Side-chain swaps in a nanobody against 3-oxoacyl-[acyl-carrier-protein] reductase

The target, 3-oxoacyl-[acyl-carrier-protein] reductase: MNTNKRTCVITGASRGIGRAITKELGQSGANVIVNYRSSESAAYDVAESIEENGGTAVPVQADVSDISEVRAMRDTVHGEFGSIDVLVNNAGITVDKTFTNMTEEDWKQVIDVNLGGVFNCTKTFYEDIKKANEGRLINISSVIGKQGNYGQSNYAASKSGMLGFTRSIALELASSGSTANCVAPGYTRTDMVDDVPEDIQDKLRSKIPLNRFAEPEEIANVVRFLASEESSYMTGEVIDVNGAIDL

The starting nanobody, numbered sequentially like the target: QVQLQESGGGSVQAGGSLTLSCAASGYTIKAFYMGWFRQAPGKENEGVAAISPDGGSTTYADSVKGRFTISRDNAKDTVYLRMNSLKPEDTAIYYCASLLILGDMGVVESYWGQGTQVTVSS

Co-folded model of the target and the binder:
Amino acid sequence: MNTNKRTCVITGASRGIGRAITKELGQSGANVIVNYRSSESAAYDVAESIEENGGTAVPVQADVSDISEVRAMRDTVHGEFGSIDVLVNNAGITVDKTFTNMTEEDWKQVIDVNLGGVFNCTKTFYEDIKKANEGRLINISSVIGKQGNYGQSNYAASKSGMLGFTRSIALELASSGSTANCVAPGYTRTDMVDDVPEDIQDKLRSKIPLNRFAEPEEIANVVRFLASEESSYMTGEVIDVNGAIDL
Amino acid sequence: QVQLQESGGGSVQAGGSLTLSCAASGYTIKAFYMGWFRQAPGKENEGVAAISPDGGSTTYADSVKGRFTISRDNAKDTVYLRMNSLKPEDTAIYYCASLLILGDMGVVESYWGQGTQVTVSS
Repeated sequence: MNTNKRTCVITGASRGIGRAITKELGQSGANVIVNYRSSESAAYDVAESIEENGGTAVPVQADVSDISEVRAMRDTVHGEFGSIDVLVNNAGITVDKTFTNMTEEDWKQVIDVNLGGVFNCTKTFYEDIKKANEGRLINISSVIGKQGNYGQSNYAASKSGMLGFTRSIALELASSGSTANCVAPGYTRTDMVDDVPEDIQDKLRSKIPLNRFAEPEEIANVVRFLASEESSYMTGEVIDVNGAIDL
Repeated sequence: QVQLQESGGGSVQAGGSLTLSCAASGYTIKAFYMGWFRQAPGKENEGVAAISPDGGSTTYADSVKGRFTISRDNAKDTVYLRMNSLKPEDTAIYYCASLLILGDMGVVESYWGQGTQVTVSS
């Protein structure tokens, strides 16, 4: 009986960690919303892959920094599935500059997408998650939100700010039995790594105690666990998935 | 040994043109963002232009848009800055930089040239 089939919205779902999360949840039997801003063909490829394996996936375009676009996405999702059970806030950008060269627009762009987008999506879907059986909010932070990084004061602020946001939402969701958590990935393998000279790759891996980059699927596995009933006592947590680069 | 070497600097009258070159040795630039930076007397270091590893994306400072063009030749491990319609305020030391950017991890490696002087007289 499929009456408990979960519906999940994943923002920034067309590539990288977001794609891996979307595929993992879809292959586990959930209805997945493949949110994208500009990478339409990549989003449809993700959806096609899930549907070829018997899953349900719907691509939906929305810029998360624009709450009216997020509300339009909600209307589409409500029309298809009625409500959502899981929101994964993964959409994010970087605009890297030293602080001397960083402009107000460079700051605003990153804050509006990475932190404003978390607010917009969470606000729009909050009642769905609160009323869901085992509702889940999962925010994708970064080791950079904990450590900082040269040239990334805007990115670091956005990834750190979502930690406090998540804890506040966790407290407000607690009476309904729904949870809110963060995942903070470390160095995760990208398509560009193969073009990096081997000696530089070795230097980067040597900074990580596990001596390798994470695969996006290793992040996705943690998100699937947090989306499941098995994580029902975890709320307000930040789960580090970084190969011990940040202890 | 890794090195970036700029060339093509010099003196020119206002309205003139110069092309700067930056050649990498000891590594290939294929995976790197390449950029030009400048420092005028009494001013802070300013990003001028940048180009993505595949050449598909370029960015420019507002002060040089429409006048400067960045390009790259990955086969020769060289990046170029064509500077047209030069103004006295373009007078600076110009630096080439090679930046390895790994997604949201930011710049994980960088190499810098020694700089080349550009002087624009009125």

All structures and effects on binding are computed estimates, untested by experiment.

1. Should the binder's CDR3 swaps L100T and V108E be avoided? Result: Yes, predicted binding drops, and the starting design remains the baseline. Binder L100 packs against target V196, and binder V108 against target L204, but the variant cannot be placed reliably on the target. Both swaps put polar groups where hydrocarbon meets hydrocarbon, which probably costs favorable packing, though their effects cannot be separated.

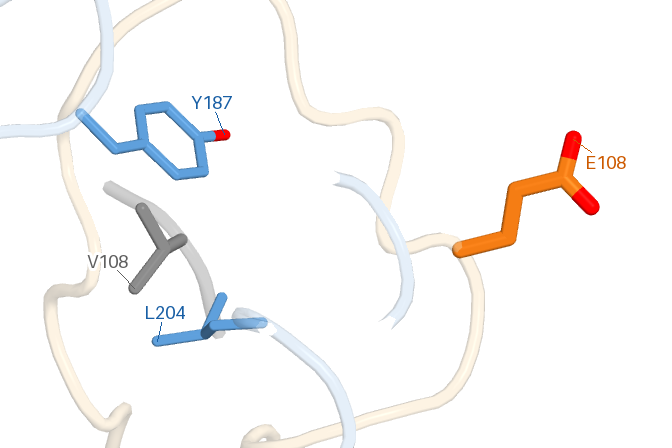
V108E near target Y187 and L204, with the variant laid onto the earlier pose, the old side chain gray, the new one orange and target residues blue. These views use one predicted model apiece and draw its polar contacts as dashes; the description keeps to bonds found in a majority of the models.

2. Do G103E and D104T in CDR3 leave the target bound more firmly in the model than the baseline does? Result: Yes, far more firmly, and this variant becomes the baseline. Binder G103 only grazes target T94, whereas E103 lies against target G16 and I17 and hydrogen-bonds to the I17 backbone. Binder D104 hydrogen-bonds to target Q152 and Y155. Its replacement, T104, bonds through its backbone to target S142 and Y155, packs against P185 and bonds to the G186 backbone. The pose shifts: binder M105 loses a hydrogen bond to target N149, while binder Y27, T28 and K30 gain contacts with target P197, D195 and M192, respectively. The pair plausibly anchors CDR3 better, since glutamate has the reach to meet a backbone NH and threonine combines a hydroxyl with a small packing surface.

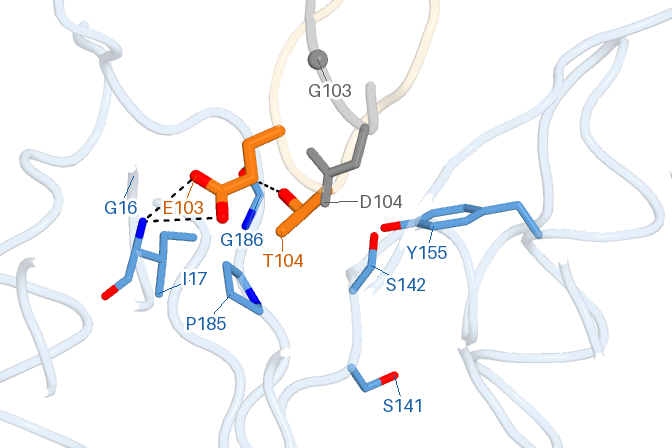
G103E and D104T with target G16, I17, S142, Y155, P185 and G186.

3. Are Y27V, T28N and A31G in CDR1, together with T104F in CDR3, expected to increase affinity? Result: No; a large decrease is expected, and the baseline stands. No dependable pose emerges. In the baseline, binder Y27 rests on target P197, binder T28 bonds to the target D195 backbone, and binder A31 touches target M192 and D195. Valine and glycine offer less surface there, while phenylalanine at 104 may crowd a polar site that accommodates threonine. Any of the four could contribute.

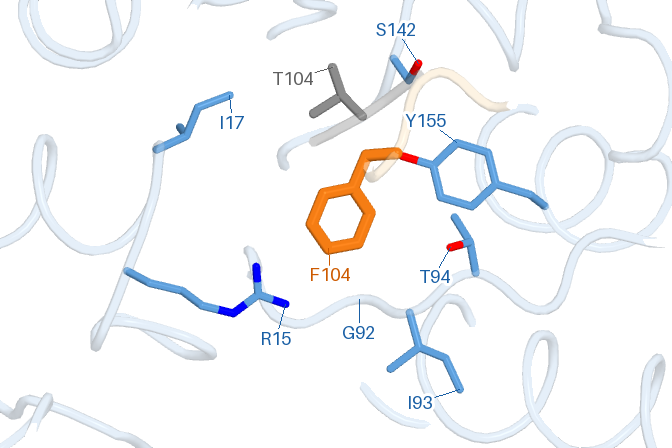
T104F with target R15, I17, T94, S142 and Y155.

4. Would K30R in CDR1 with M105G in CDR3 be a predicted gain or loss for binding? Result: A large loss, so neither swap is kept. The model finds no convincing placement. Binder K30 forms a salt bridge with target D195, which arginine could in principle preserve. Binder M105 packs against target V143, I144, G186 and Y187. Glycine removes that side chain and loosens the loop, making it the likelier, though unproven, cause.

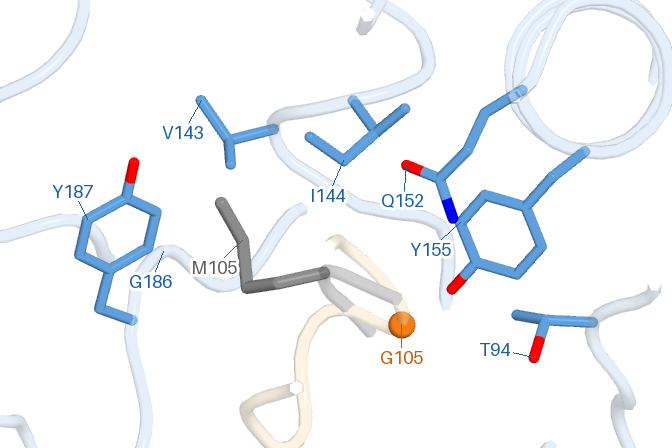
M105G with target V143, I144, Q152, G186 and Y187.

5. Is the variant with P53L in CDR2 and L102M in CDR3 predicted to bind less well than the baseline? Result: No, it is predicted to bind better and becomes the baseline. Binder P53 has no lasting contact, while L53 reaches target M192. Binder M102 keeps leucine's contact with target Y187 and adds F213, as suits a long, flexible side chain among aromatic rings. The added packing apparently outweighs two lost contacts, binder T28 with target D195 and binder A31 with target M192. Neither swap is tested alone.

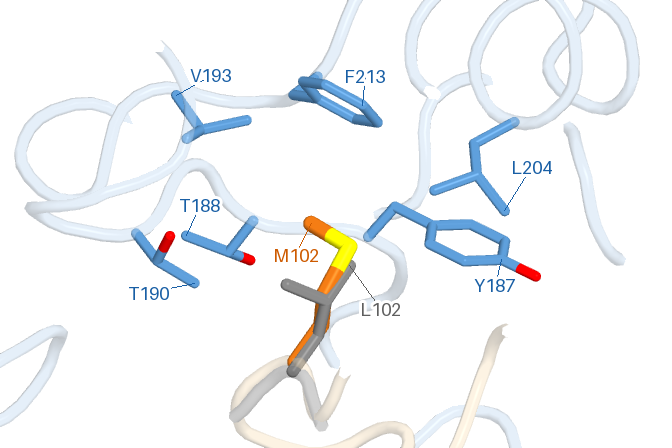
L102M with target Y187, T188, L204 and F213.

6. Imagine a binder that differs from the baseline only by M102V and E103W in CDR3. How would its predicted affinity compare? Result: It is much lower, and the baseline is unchanged. The variant settles into no trustworthy pose. Valine is probably too short to span target Y187 and F213 as binder M102 does. Tryptophan is bulky and lacks the carboxylate with which binder E103 can accept a hydrogen bond from the target I17 backbone.

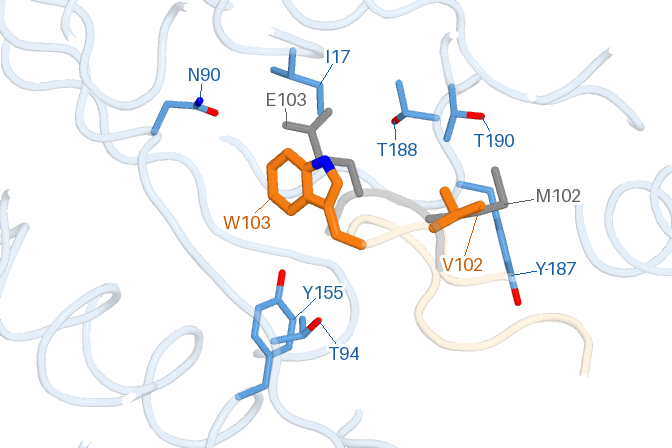
E103W and M102V near target I17, T94 and Y187, with the variant laid onto the earlier pose.

7. Should the CDR3 swaps M105F and Y111D be avoided? Result: Yes, as a pair: predicted binding drops sharply, and both are discarded. Binder F105 retains all of methionine's target partners, but D111 gives up tyrosine's packing against target I200. Binder T104 also loses target P185 and G186, and binder L53 loses target M192, although binder F32 gains target V196. The rigid ring at 105 may displace its neighbor, and aspartate is a poor match for isoleucine.

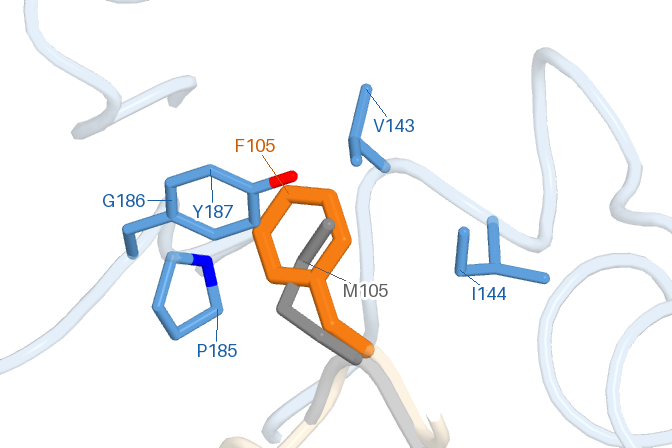
M105F with target V143, I144, P185, G186 and Y187.

8. Does K30Y in CDR1, with L100I, T104P and M105I in CDR3, give a firmer modeled hold on the target? Result: No, a far weaker one, so the baseline stays. Binder Y30 still touches target D195 but loses the salt bridge and the contact with target M192. Binder I100 keeps target V196. Binder P104 retains the backbone bonds to target S142 and Y155 but not the bond to G186, and binder I105 no longer packs against target V143 or G186. Binder V107 also lets go of target D96. Added packing by binder F32 and M102 apparently cannot offset the lost polar bonds and the shorter reach at 105.

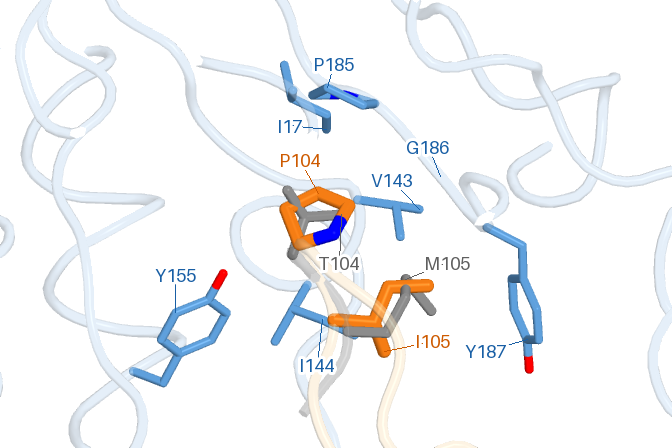
M105I and T104P with target V143, I144, Y155, P185, G186 and Y187.

9. Are I101L and G106Q in CDR3 expected to raise affinity? Result: No; a large decrease is expected, and neither is carried forward. The variant has no reliable pose. Binder I101 only brushes target T94, and binder G106 lightly touches target T94, D96 and Q152, so lost contacts explain little. Glycine may allow a tight fit or a backbone turn that glutamine cannot.

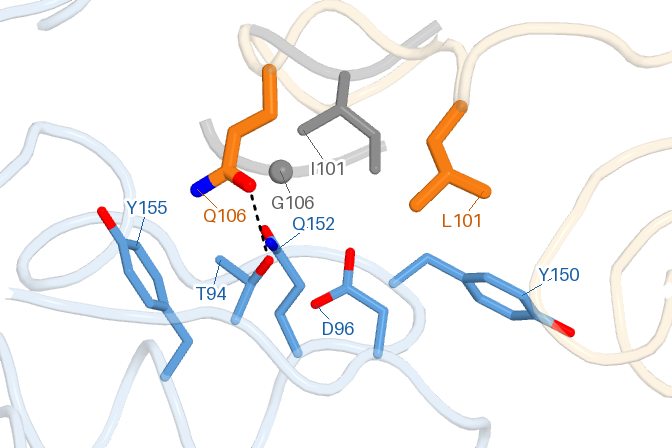
G106Q and I101L with target T94, D96, Y150, Q152 and Y155.

10. Would Y27W in CDR1, with E103T, T104P and M105N in CDR3, be a computed gain or loss? Result: A large loss, leaving the baseline in place. The model cannot position this variant with confidence. Tryptophan might still cover target P197, but three consecutive CDR3 contact residues change at once. Threonine lacks glutamate's reach toward target I17, proline has no hydroxyl to offer target G186, and asparagine is a polar substitute beside target V143 and I144.

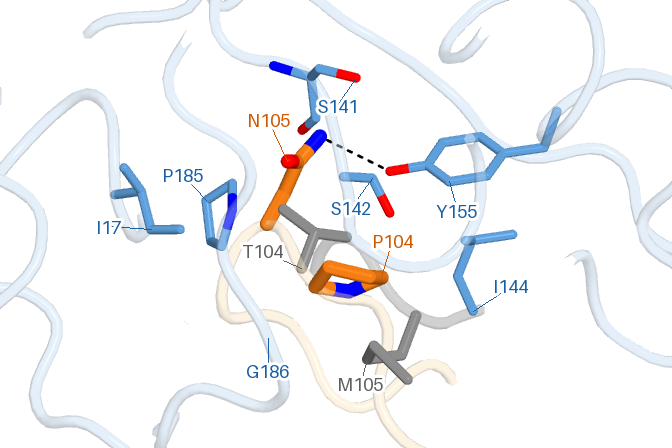
T104P and M105N with target S142, I144, Y155, P185 and G186.

11. Is the variant with G56S in CDR2 and L99M, V107I and Y111W in CDR3 predicted to bind less well than the baseline? Result: No, it is predicted to bind better, and all four swaps enter the baseline. Binder positions 56 and 99 make no consistent target contact before or after. Binder I107 keeps valine's packing and backbone bond with target D96, W111 keeps tyrosine's contact with target I200, and binder F32 gains target V196. Larger nonpolar surfaces or a better-supported loop may help, but the contacts do not single out a cause.

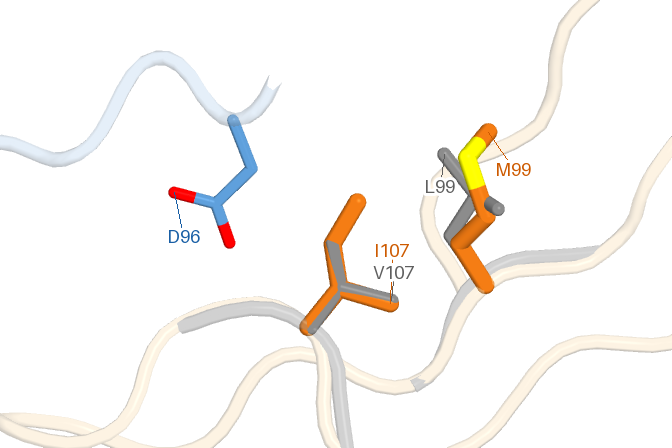
V107I and L99M, with target D96.

12. Suppose the binder differs from the baseline only by L53V in CDR2 and G106L in CDR3. How would its predicted affinity compare? Result: It is far lower, and the swaps are dropped. No credible pose is found. Binder L53 by now only skims target M192, so shortening it should cost little direct contact. Binder G106 sits beside target T94, D96 and Q152. Both glutamine and leucine there accompany large losses, suggesting little room for a side chain, although each comes with a second swap.

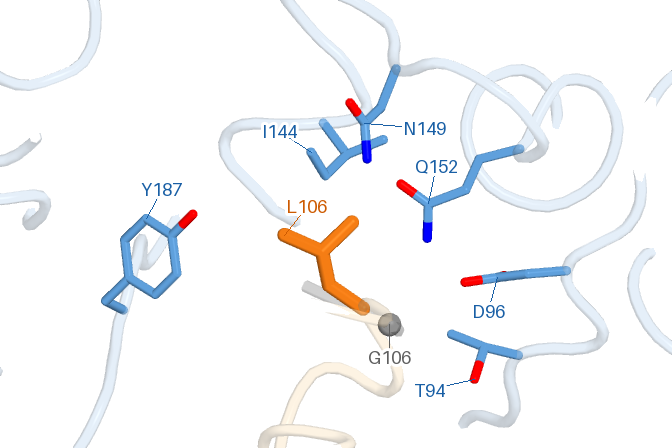
G106L near target T94, D96, N149 and Q152, with the variant laid onto the earlier pose.

13. Should L53P in CDR2 and E103G in CDR3, both returns to starting residues, be avoided? Result: Yes, predicted binding falls steeply, and the baseline holds. Binder P53 forfeits only a faint contact with target M192. Binder G103 loses target G16 and I17 and instead makes a backbone bond to target Q152. The pose shifts, breaking the salt bridge from binder K30 to target D195 and parting binder M102 from target Y187. New contacts at binder 102, 105 and 106 do not compensate, supporting the inference that E103 holds the binder in register.

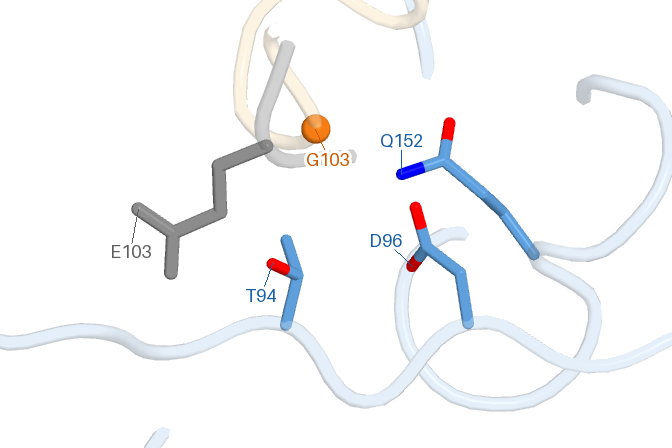
E103G with target T94, D96 and Q152, with the old binder laid onto the new pose.

14. Do Y27L in CDR1 and E109Q in CDR3 leave the target more firmly bound in the model? Result: No, less firmly, so the baseline is retained. Binder L27 still packs against target P197. Binder E109 lies along target I200, K203 and L204 and forms a salt bridge with K203, whereas neutral Q109 only grazes I200 and K203. The missing charge is the likelier explanation, though the smaller residue at 27 may contribute.

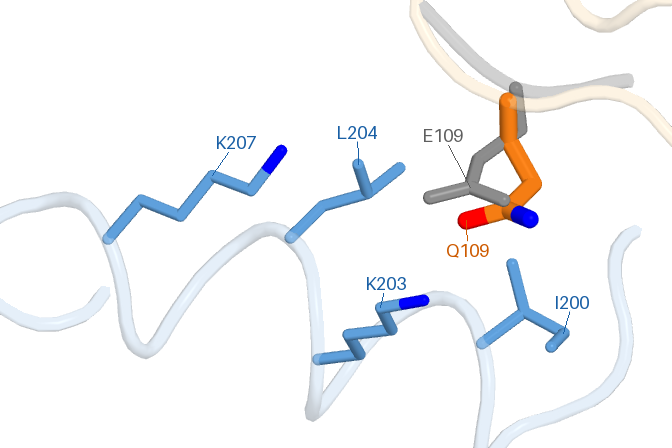
E109Q with target I200, K203, L204 and K207.

The best design is variant 11, carrying P53L, G56S, L99M, L102M, G103E, D104T, V107I and Y111W. It is predicted to bind far better than the start, with moderate confidence in the modeled interface.

Its sequence: QVQLQESGGGSVQAGGSLTLSCAASGYTIKAFYMGWFRQAPGKENEGVAAISLDGSSTTYADSVKGRFTISRDNAKDTVYLRMNSLKPEDTAIYYCASMLIMETMGIVESWWGQGTQVTVSS

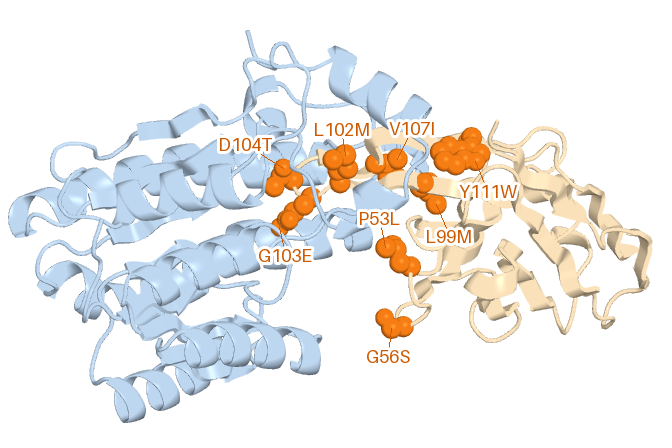
The final complex, with the target pale blue, the binder pale orange and side chains that differ from the start as orange spheres.

The predictions favor a binder anchored by CDR3 positions 102 to 105: a long, flexible nonpolar residue at 102 for target Y187 and F213, glutamate at 103 for the target I17 backbone, threonine at 104 among target S142, Y155, P185 and G186, and methionine at 105 against target V143, I144 and Y187. Around this core, they favor a positive charge at binder 30 for target D195 and a negative one at binder 109 for target K203. Nonpolar residues at binder 100 and 108 suit target V196 and L204, and aromatics at binder 27 and 111 suit target P197 and I200. They disfavor shortening or greatly enlarging the core side chains, neutralizing the salt bridges, placing polar groups against the nonpolar patches and replacing binder G106. Because every variant combines swaps, each single-position preference remains an inference.